# An antibody Fv against nitrogen regulatory protein P-II

The starting design was an antibody Fv set against a helical face of bacterial nitrogen regulatory protein P-II. Structures and binding outcomes alike came from computational prediction, not measurement.

Target: MKKIEAIIRSSHFYPVKDALHKIGIDFFTFQDVKGVGNQKSEKTIYRGQEYDLGSIARTKITIVASNDSVDEIINAILCSARTGEIGDGKIFISPIEQAIRIRSGERDITAL

Starting design: VH: QVQLQQSGPDVVRPGVSVKISCKGSGYTSTFHVFHWVKQSHAKSLEWIGVILDFLDSAKYNQKFKGKAAITVDKSSSTAYLELARLTSEDSAIYYCASGDFLHLMDYWGQGTSVTVSS VL: DIVLTQSPATLSVTPGDSVSLSCRASQTVKKRLHWYQQKSHESPRLLIKYADELTSGIPSRFSGSGSGTDFTLSINSVETEDFGMYFCQQTTVLPWTFGAGTKLELK

Modelled complex:
């Protein structure tokens, strides 16, 4: 099993969600995050002056899936989240030692 | 818009290997998917496997493990299918195919005929 | 492996007829079943994706239906350019598999 964490432009969340739905990935978590990088950060106006917040809003999607599904998920995210510009985000893949369904105690693939 | 150009037909003797090329062009994405499909004399279609040009390894139909090797040259957008230890059962048309999603084959090459003659 | 059984093996028709081609899966493939057309001496062409979504550029006389194990490709008013082979493919369970095809031919 793998954990797939995708940091994407928040504007591309629904395209990514739709692409994941088409491949049968309907259960995952997401959260709002802030990133620091080379892209121009968020700015705010106070008393007519522009201020740099030093961070950029992003959405983090977390998916746990079988090894057989990982490449399809990566491809779906790449195809739906890419603009070609700086700030498209990153995908992180890590192994998952165990998954346990809280309701039943089912383990690993049966817990997903 | 995407175009896949395959290498020309091969006539080979049993026991040798053949390597088929598939050059992709006209992509709007920088991440390319290459499938290989065998079409035998009986017109049946068999999925051999797939490679994504950003991955180190290909996925195979278990039936073709040890027979087929799929590779890609990312710089030229060219995928390769190598078939080993050819027999008459390997005589077929071999297609490459591509798509935006891993599981769809939106675009197909023209096919490469491989004939294994005794 | 999931076996896809297509019927009939051959369908002989006159242009203007409406026809239905069947594809049955040995186990559920949900809606990840796709239809391809292959004319004589040509490569396969994607017609219908996800059982019922028409591919861009395909005439509206083509339609698909079904989910699970039973799927149908329908051609309303067959035209002479429609003759050839039709294959279903599942992409739910590896290895991905194709049906043996239905030949649509002039009566």
């Amino acid at each position: 099993m793998k954990k797939i964490e995708a940091i994407i432009r928040s504007s591309h969340f629904y395209p990514v969600k739709d692409a994941l739905h088409k491949i049968g990935i309907d259960f995952f978590t997401f959260q709002d995050v802030k990133g620091v990088g080379n892209q121009k950060s968020e700015k705010t106006i106070y008393r007519g002056q522009e201020y740099d917040l030093g961070s950029i809003a992003r959405t983090k999607i977390t998916i746990v899936a079988s090894n057989d599904s990982v490449d399809e998920i990566i491809n779906a995210i790449l195809c739906s989240a890419r603009t070609g510009e700086i700030g498209d985000g990153k995908i992180f893949i890590s192994p998952i030692e165990q998954a346990i369904r809280i309701r039943s105690g089912e383990r690993d693939i049966t817990a997903l | 818009q995407v175009q896949l150009q395959q290498s020309g037909p091969d006539v080979v003797r049993p026991g040798v290997s053949v390597k088929i090329s598939c050059k992709g062009s006209g992509y709007t994405s920088t991440f390319h998917v290459f499938h290989w499909v065998k079409q035998s004399h009986a017109k049946s279609l068999e999925w051999i496997g797939v490679i994504l040009d950003f991955l180190d390894s290909a996925k195979y139909n278990q039936k073709f493990k040890g027979k087929a090797a799929i590779t890609v040259d990312k710089s030229s957008s060219t995928a390769y299918l190598e078939l080993a230890r050819l027999t008459s059962e390997d005589s077929a048309i071999y297609y490459c195919a591509s798509g935006d999603f891993l599981h769809l084959m939106d675009y197909w090459g023209q096919g490469t005929s491989v004939t294994v003659s005794s | 492996d999931i076996v896809l059984t297509q019927s009939p093996a051959t369908l002989s028709v006159t242009p203007g007829d409406s026809v239905s081609l069947s594809c049955r899966a040995s186990q559920t493939v949900k809606k990840r079943l796709h239809w391809y057309q292959q004319k004589s001496h040509e490569s396969p062409r994607l017609l219908i994706k996800y059982a019922d979504e028409l591919t861009s550029g395909i005439p509206s006389r083509f339609s698909g239906s079904g989910s699970g194990t039973d799927f149908t490709l329908s051609i309303n008013s067959v035209e002479t350019e429609d003759f050839g082979m039709y294959f279903c493919q599942q992409t739910t369970v590896l290895p991905w598999t194709f049906g043996a095809g239905t030949k649509l031919e002039l009566k």

Binder residues are marked HC (heavy chain) or LC (light chain), numbered sequentially rather than by an antibody scheme; unmarked residues are the target's. CDR-H3 lay centrally, over A19, I23, E72, N75 and A76. CDR-H1 reached L78 and R82, CDR-H2 ran from D71 to L78, and the light chain met K22, I23 and E72. Each round edited the best design so far, the parent sequence.

## CDR-H3 and its flanks

Round 1 was HC T30D + LC R32M. HC T30 had hydrogen-bonded to R82, while LC R32 bonded to the I23 backbone and formed a salt bridge with E72. The variant's predicted grip was looser than before, and it could not be placed reliably. Methionine can make neither of arginine's polar links, which may have contributed.

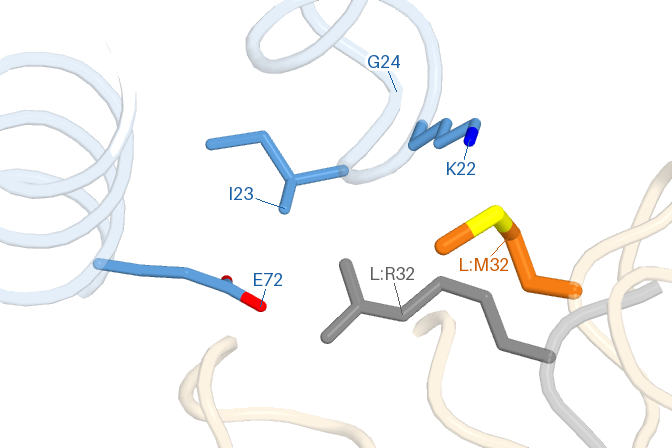
LC R32M near target K22, I23 and E72, with the old side chain gray, the new one orange and the target blue. Dashes in these pictures mark polar contacts in a single prediction; a bond that most other predictions lack is treated as absent in the text.

Round 2 was HC D100N + F101Y, in CDR-H3. HC D100 had made a backbone hydrogen bond with N75, and HC F101 rested on A19 and A76. Against the parent sequence, the variant won on predicted affinity and was carried forward. The backbone bond persisted, and the tyrosine lay against A76 and C79. Either the shifted ring or shedding a negative charge near an acidic helix could have helped.

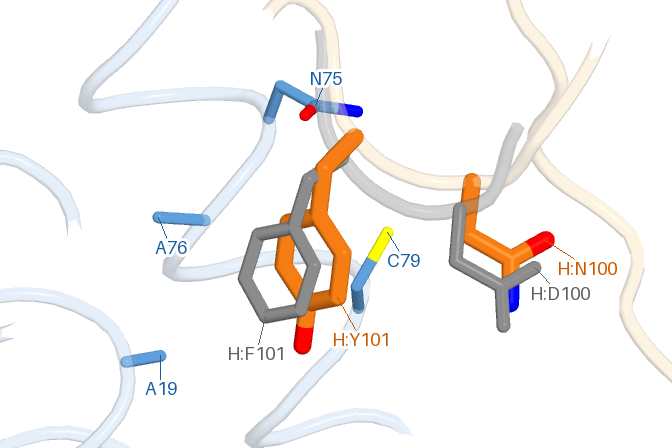
HC D100N + F101Y with target A19, N75, A76 and C79.

Round 3 was HC N100D + H103N. HC N100 had held the backbone bond to N75, while HC H103 touched I23 and hydrogen-bonded to E72. Modeling suggested that the binder lost much of its affinity, and no dependable pose emerged. The starting design had accommodated aspartate, so the combination may have mattered.

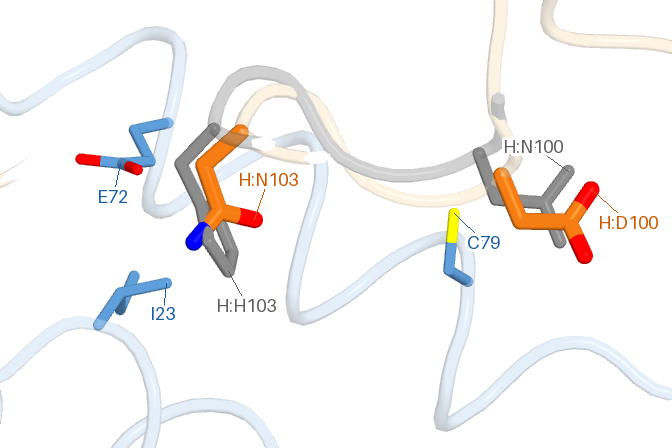
HC N100D + H103N with target I23, E72 and C79.

## CDR-H2, CDR-H3 and the light-chain edge

Round 4 was HC L52N + L55R + H103N. HC L52 had grazed D71 and N75, HC L55 leaned on D71, and HC H103 met I23 and E72. The complex was predicted to form about as readily, so the parent sequence stayed. Both asparagines made only faint contact. HC R55 gained a salt bridge to D71 as HC K59 lost its own, perhaps an even trade.

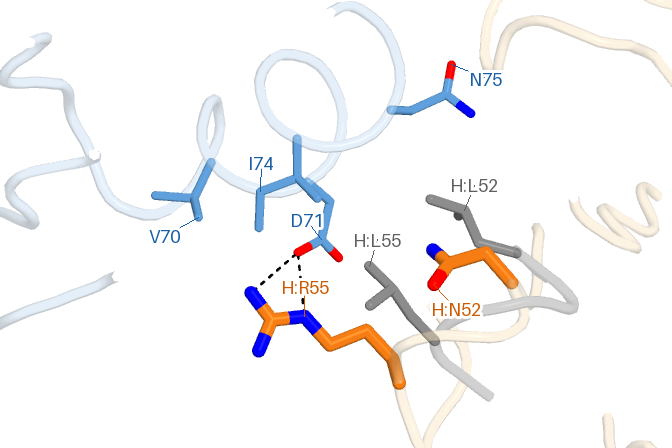
HC L52N + L55R with target D71, I74 and N75.

Round 5 was HC F54R + LC Y50D. HC F54 had covered N75 and L78, and LC Y50 lay along K22. These edits were predicted to impair binding severely, and they left no trustworthy pose. Both replaced rings with charges, plausibly a poor match for leucine and for lysine's nonpolar stem.

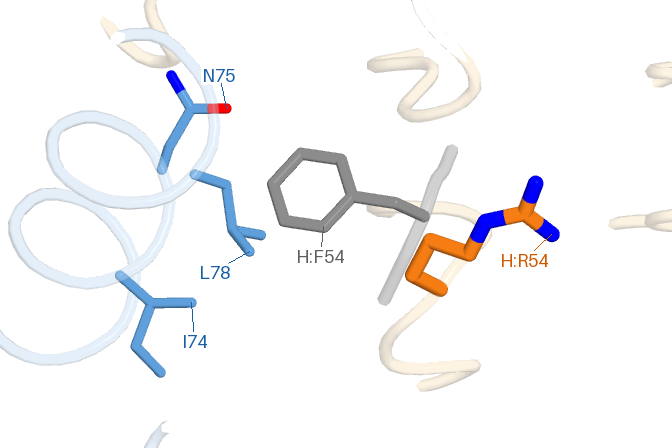
HC F54R with target I74, N75 and L78.

Round 6 was HC Y101L + LC Y50L, at tyrosines that had rested on A76 and C79, and on K22, respectively. The result was a looser predicted binder than the parent sequence, with uncertain placement. Leucine is hydrophobic too, so at least one site may have needed a broad, flat ring.

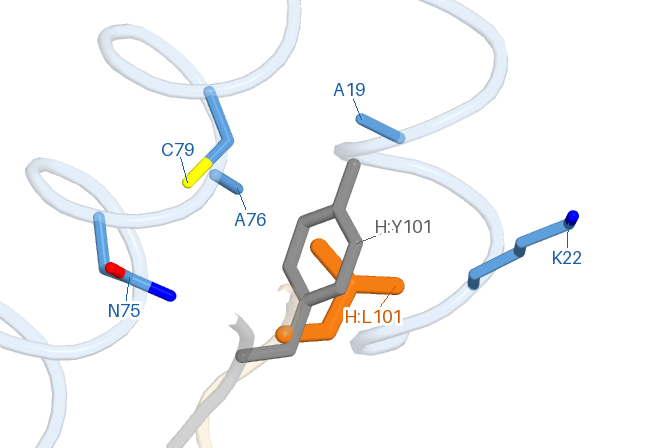
HC Y101L with target K22, A76 and C79.

Round 7 was HC S57P + L102F + LC Y50N. HC S57 had brushed D71, HC L102 sat against E72 with a backbone bond to N75, and LC Y50 touched K22. The modeled grip was far looser, and the pose unresolved. A stiffened CDR-H2, a crowding phenylalanine or the lost tyrosine could each have been responsible.

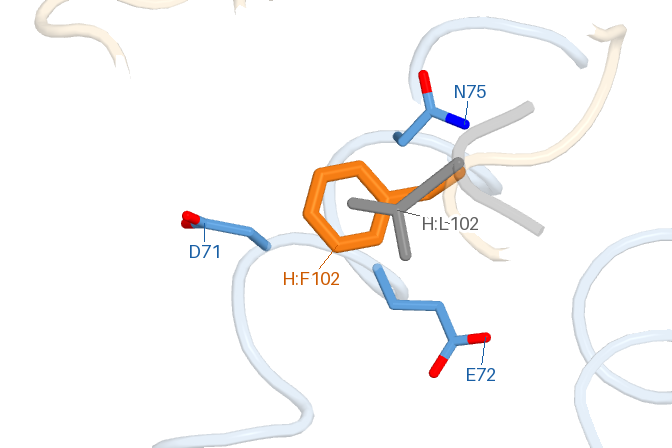
HC L102F with target D71, E72 and N75.

Round 8 was HC H103V + LC R32D, at residues that had both engaged I23 and E72. The variant lost heavily on predicted affinity and found no convincing pose. It removed both polar partners of E72 and brought an acid nearby, which likely caused repulsion.

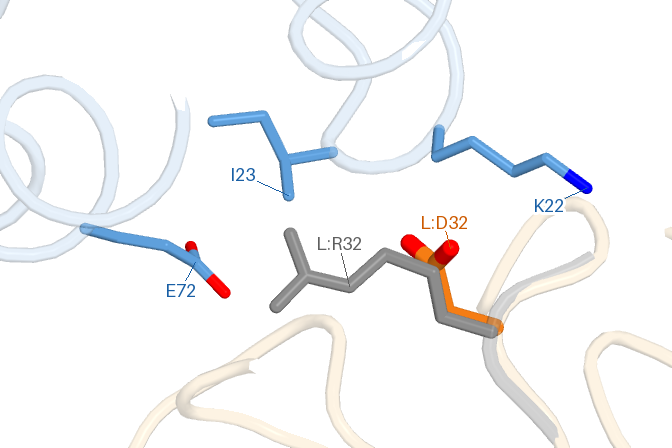
LC R32D, laid onto the parent's pose, with target K22, I23 and E72.

Round 9 was HC S57G + N100S. HC S57 had grazed D71, and HC N100 made the backbone bond to N75. Modeling suggested that the binder lost affinity. The glycine kept no lasting contact, and the new serine only skimmed N75 and C79, suggesting that the smaller residues supported the loops less well.

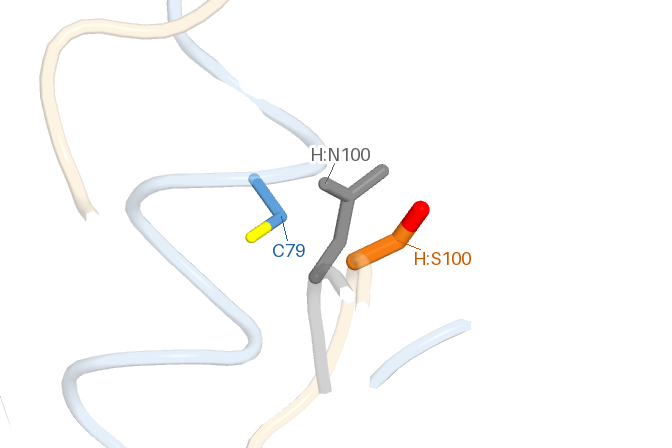
HC N100S with target C79.

Round 10 was HC S57D + K59H + H103R. HC S57 had lain near D71, HC K59 formed a salt bridge with it, and HC H103 met I23 and E72. The complex was predicted to form far less readily, without a settled pose. Adding an acid beside D71 while removing its lysine partner may have hurt, as may arginine's bulk.

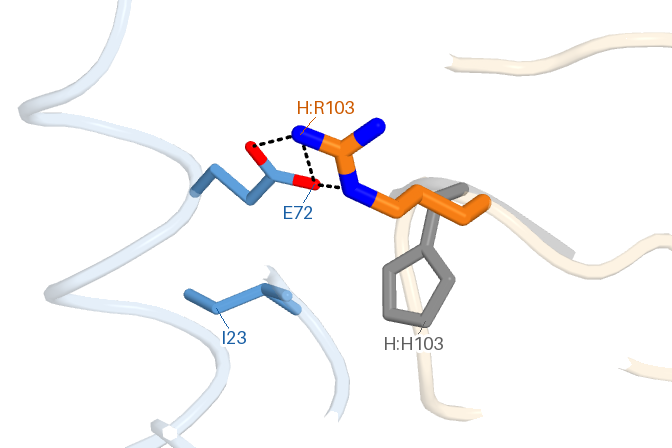
HC H103R with target I23 and E72.

## CDR-H1 and the rims of the site

Round 11 was HC F31Y + L102I. HC F31 had lain on L78 and R82, while HC L102 touched E72 and made a backbone bond with N75. The pair was predicted to improve binding and joined the parent sequence. Both new residues kept those contacts, and HC Y101 now also touched N75. These conservative swaps may have refined the fit.

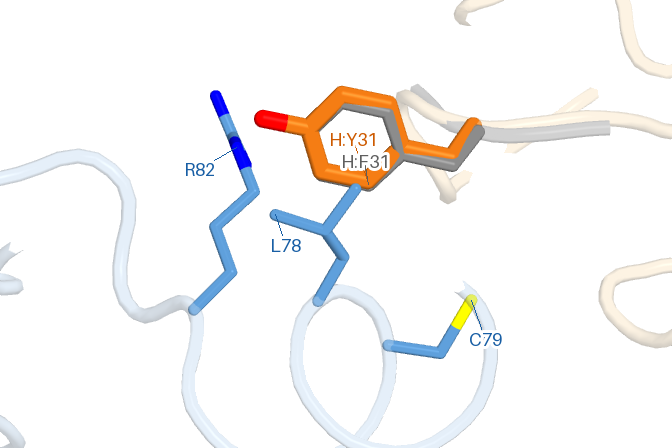
HC F31Y with target L78, C79 and R82.

Round 12 was LC R32K + Y50D. LC R32 had engaged I23 and E72, and LC Y50 rested on K22. This made a far looser predicted binder, with no credible pose. Lysine preserved the charge, so suspicion fell more on the lost ring, though neither edit was tested alone.

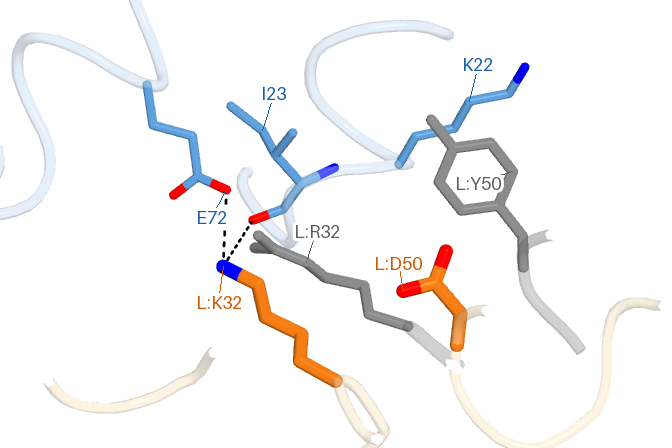
LC R32K + Y50D with target K22, I23 and E72.

Round 13 was HC T30P + H32P + LC T92A. HC T30 had touched and hydrogen-bonded to R82; the other two had no persistent target contact. The predicted grip was tighter, and all three edits were kept. HC P30 still touched R82 but lost the bond, the other two stayed clear, and HC Y101 left N75. The contacts did not explain the gain, though prolines might have steadied CDR-H1.

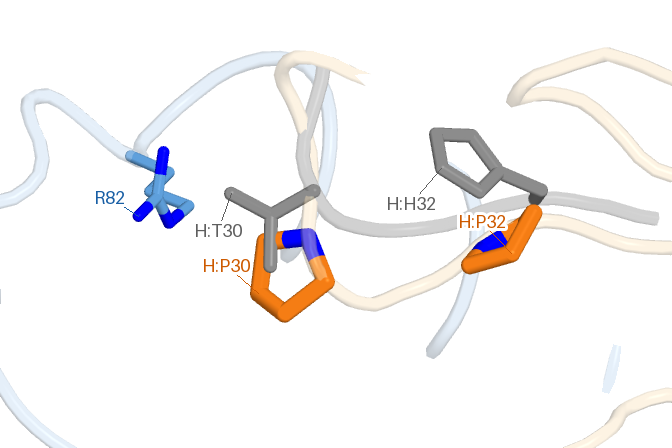
HC T30P + H32P with target R82.

Round 14 was HC V33A + K59R. HC V33 had brushed N75, and HC K59 formed the salt bridge with D71. Against the parent sequence, the variant lost on predicted affinity. Neither new residue held a contact, and HC N100 lost one with C79. Keeping the charge did not keep the bridge, and alanine may have left CDR-H3 less supported.

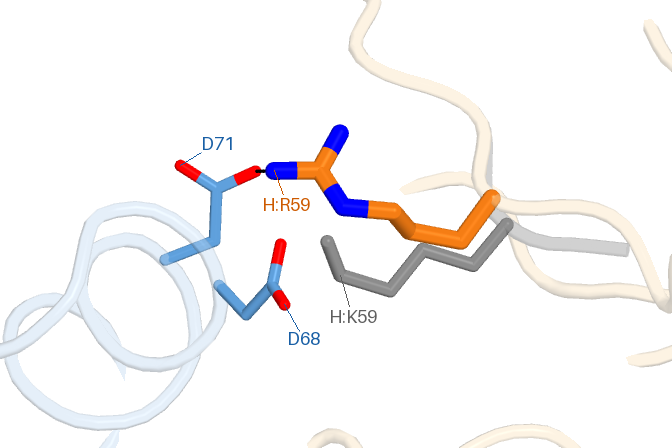
HC K59R with target D68 and D71.

## Around target K22, E72 and N75

Round 15 was HC I102M + LC R32K. HC I102 had met E72 and N75, and LC R32 engaged I23 and E72. Modeling suggested that the binder roughly retained its affinity, so nothing was adopted. Methionine kept isoleucine's contacts, and HC L52 settled against N75. Lysine held I23 but lost the E72 salt bridge, which therefore seemed dispensable here.

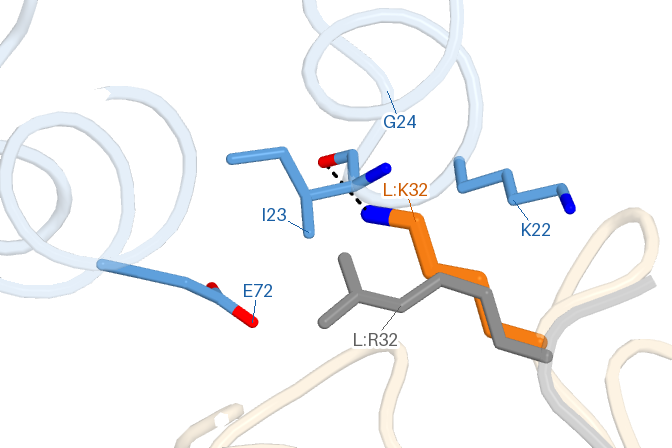
LC R32K with target K22, I23 and E72.

Round 16 was LC R32N + Y50R, again replacing the partner of I23 and E72 and the ring on K22. The complex was predicted to form much less readily. LC R50 touched K22 and bonded to its backbone, but LC N32 merely grazed K22. The HC K59 bridge to D71 and the HC N100 contact with C79 also vanished. Asparagine was probably too short, and the disturbance seemed to spread.

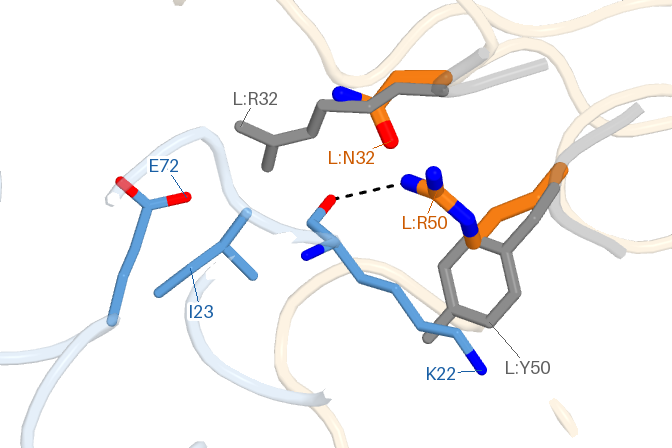
LC R32N + Y50R with target K22, I23 and E72.

Round 17 was HC F54Y + H103S. HC F54 had covered N75 and L78, while HC H103 by now touched only I23. The pair was predicted to strengthen binding and was carried forward. Tyrosine stayed on L78 and hydrogen-bonded to N75, and serine bonded to E72. These bonds plausibly outweighed the contacts that HC K59 lost with D71 and HC N100 with C79.

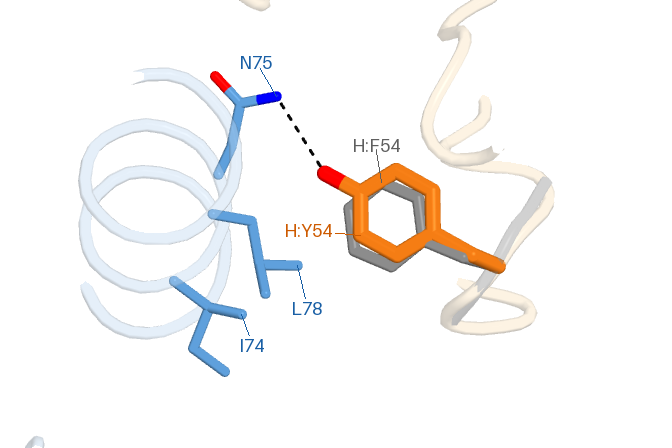
HC F54Y with target I74, N75 and L78.

Round 18 was HC P30Q + S57R + LC R32Y. HC P30 had touched R82, HC S57 now hydrogen-bonded to D71, and LC R32 met I23 and E72. The outcome was a far looser predicted binder that could not be positioned reliably. Losing the small hydroxyl or the positive charge facing those acids may have contributed.

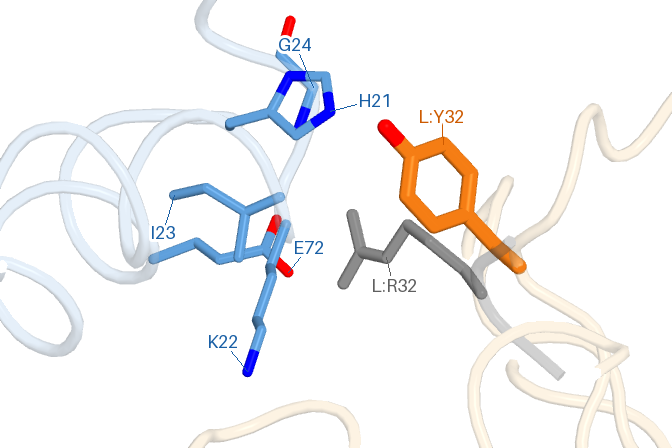
LC R32Y with target K22, I23 and E72.

## What the target wants

The round 17 variant was the best overall, with a confidently modeled interface and far better predicted binding than the start. It carried HC T30P + F31Y + H32P + F54Y + D100N + F101Y + L102I + H103S and LC T92A.

Final design: VH: QVQLQQSGPDVVRPGVSVKISCKGSGYTSPYPVFHWVKQSHAKSLEWIGVILDYLDSAKYNQKFKGKAAITVDKSSSTAYLELARLTSEDSAIYYCASGNYISLMDYWGQGTSVTVSS VL: DIVLTQSPATLSVTPGDSVSLSCRASQTVKKRLHWYQQKSHESPRLLIKYADELTSGIPSRFSGSGSGTDFTLSINSVETEDFGMYFCQQTAVLPWTFGAGTKLELK

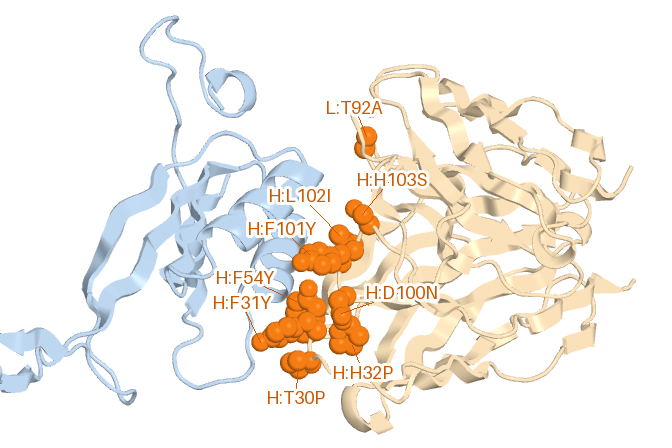
The final complex, with the target pale blue, the binder pale orange and side chains that differ from the start as orange spheres.

Because edits always came in groups, preferences at single positions remain inferences. The predictions favor tyrosines at HC 31 and HC 54 over L78, at HC 101 over A76 and C79, and at LC 50 along K22, where LC E53 added a salt bridge. They favor asparagine at HC 100 and an aliphatic residue at HC 102, both making backbone bonds with N75. Leucine at HC 55 suited D71 and I74, and proline at HC 30 sat well against R82.

For the acids D71 and E72, the predictions favor small hydroxyl groups at HC 57 and HC 103, with a long, positive side chain at LC 32 that also reaches I23. They argue against adding negative charge near those acids, removing the positive charge at LC 32, or giving up the interface's aromatic rings, especially LC Y50.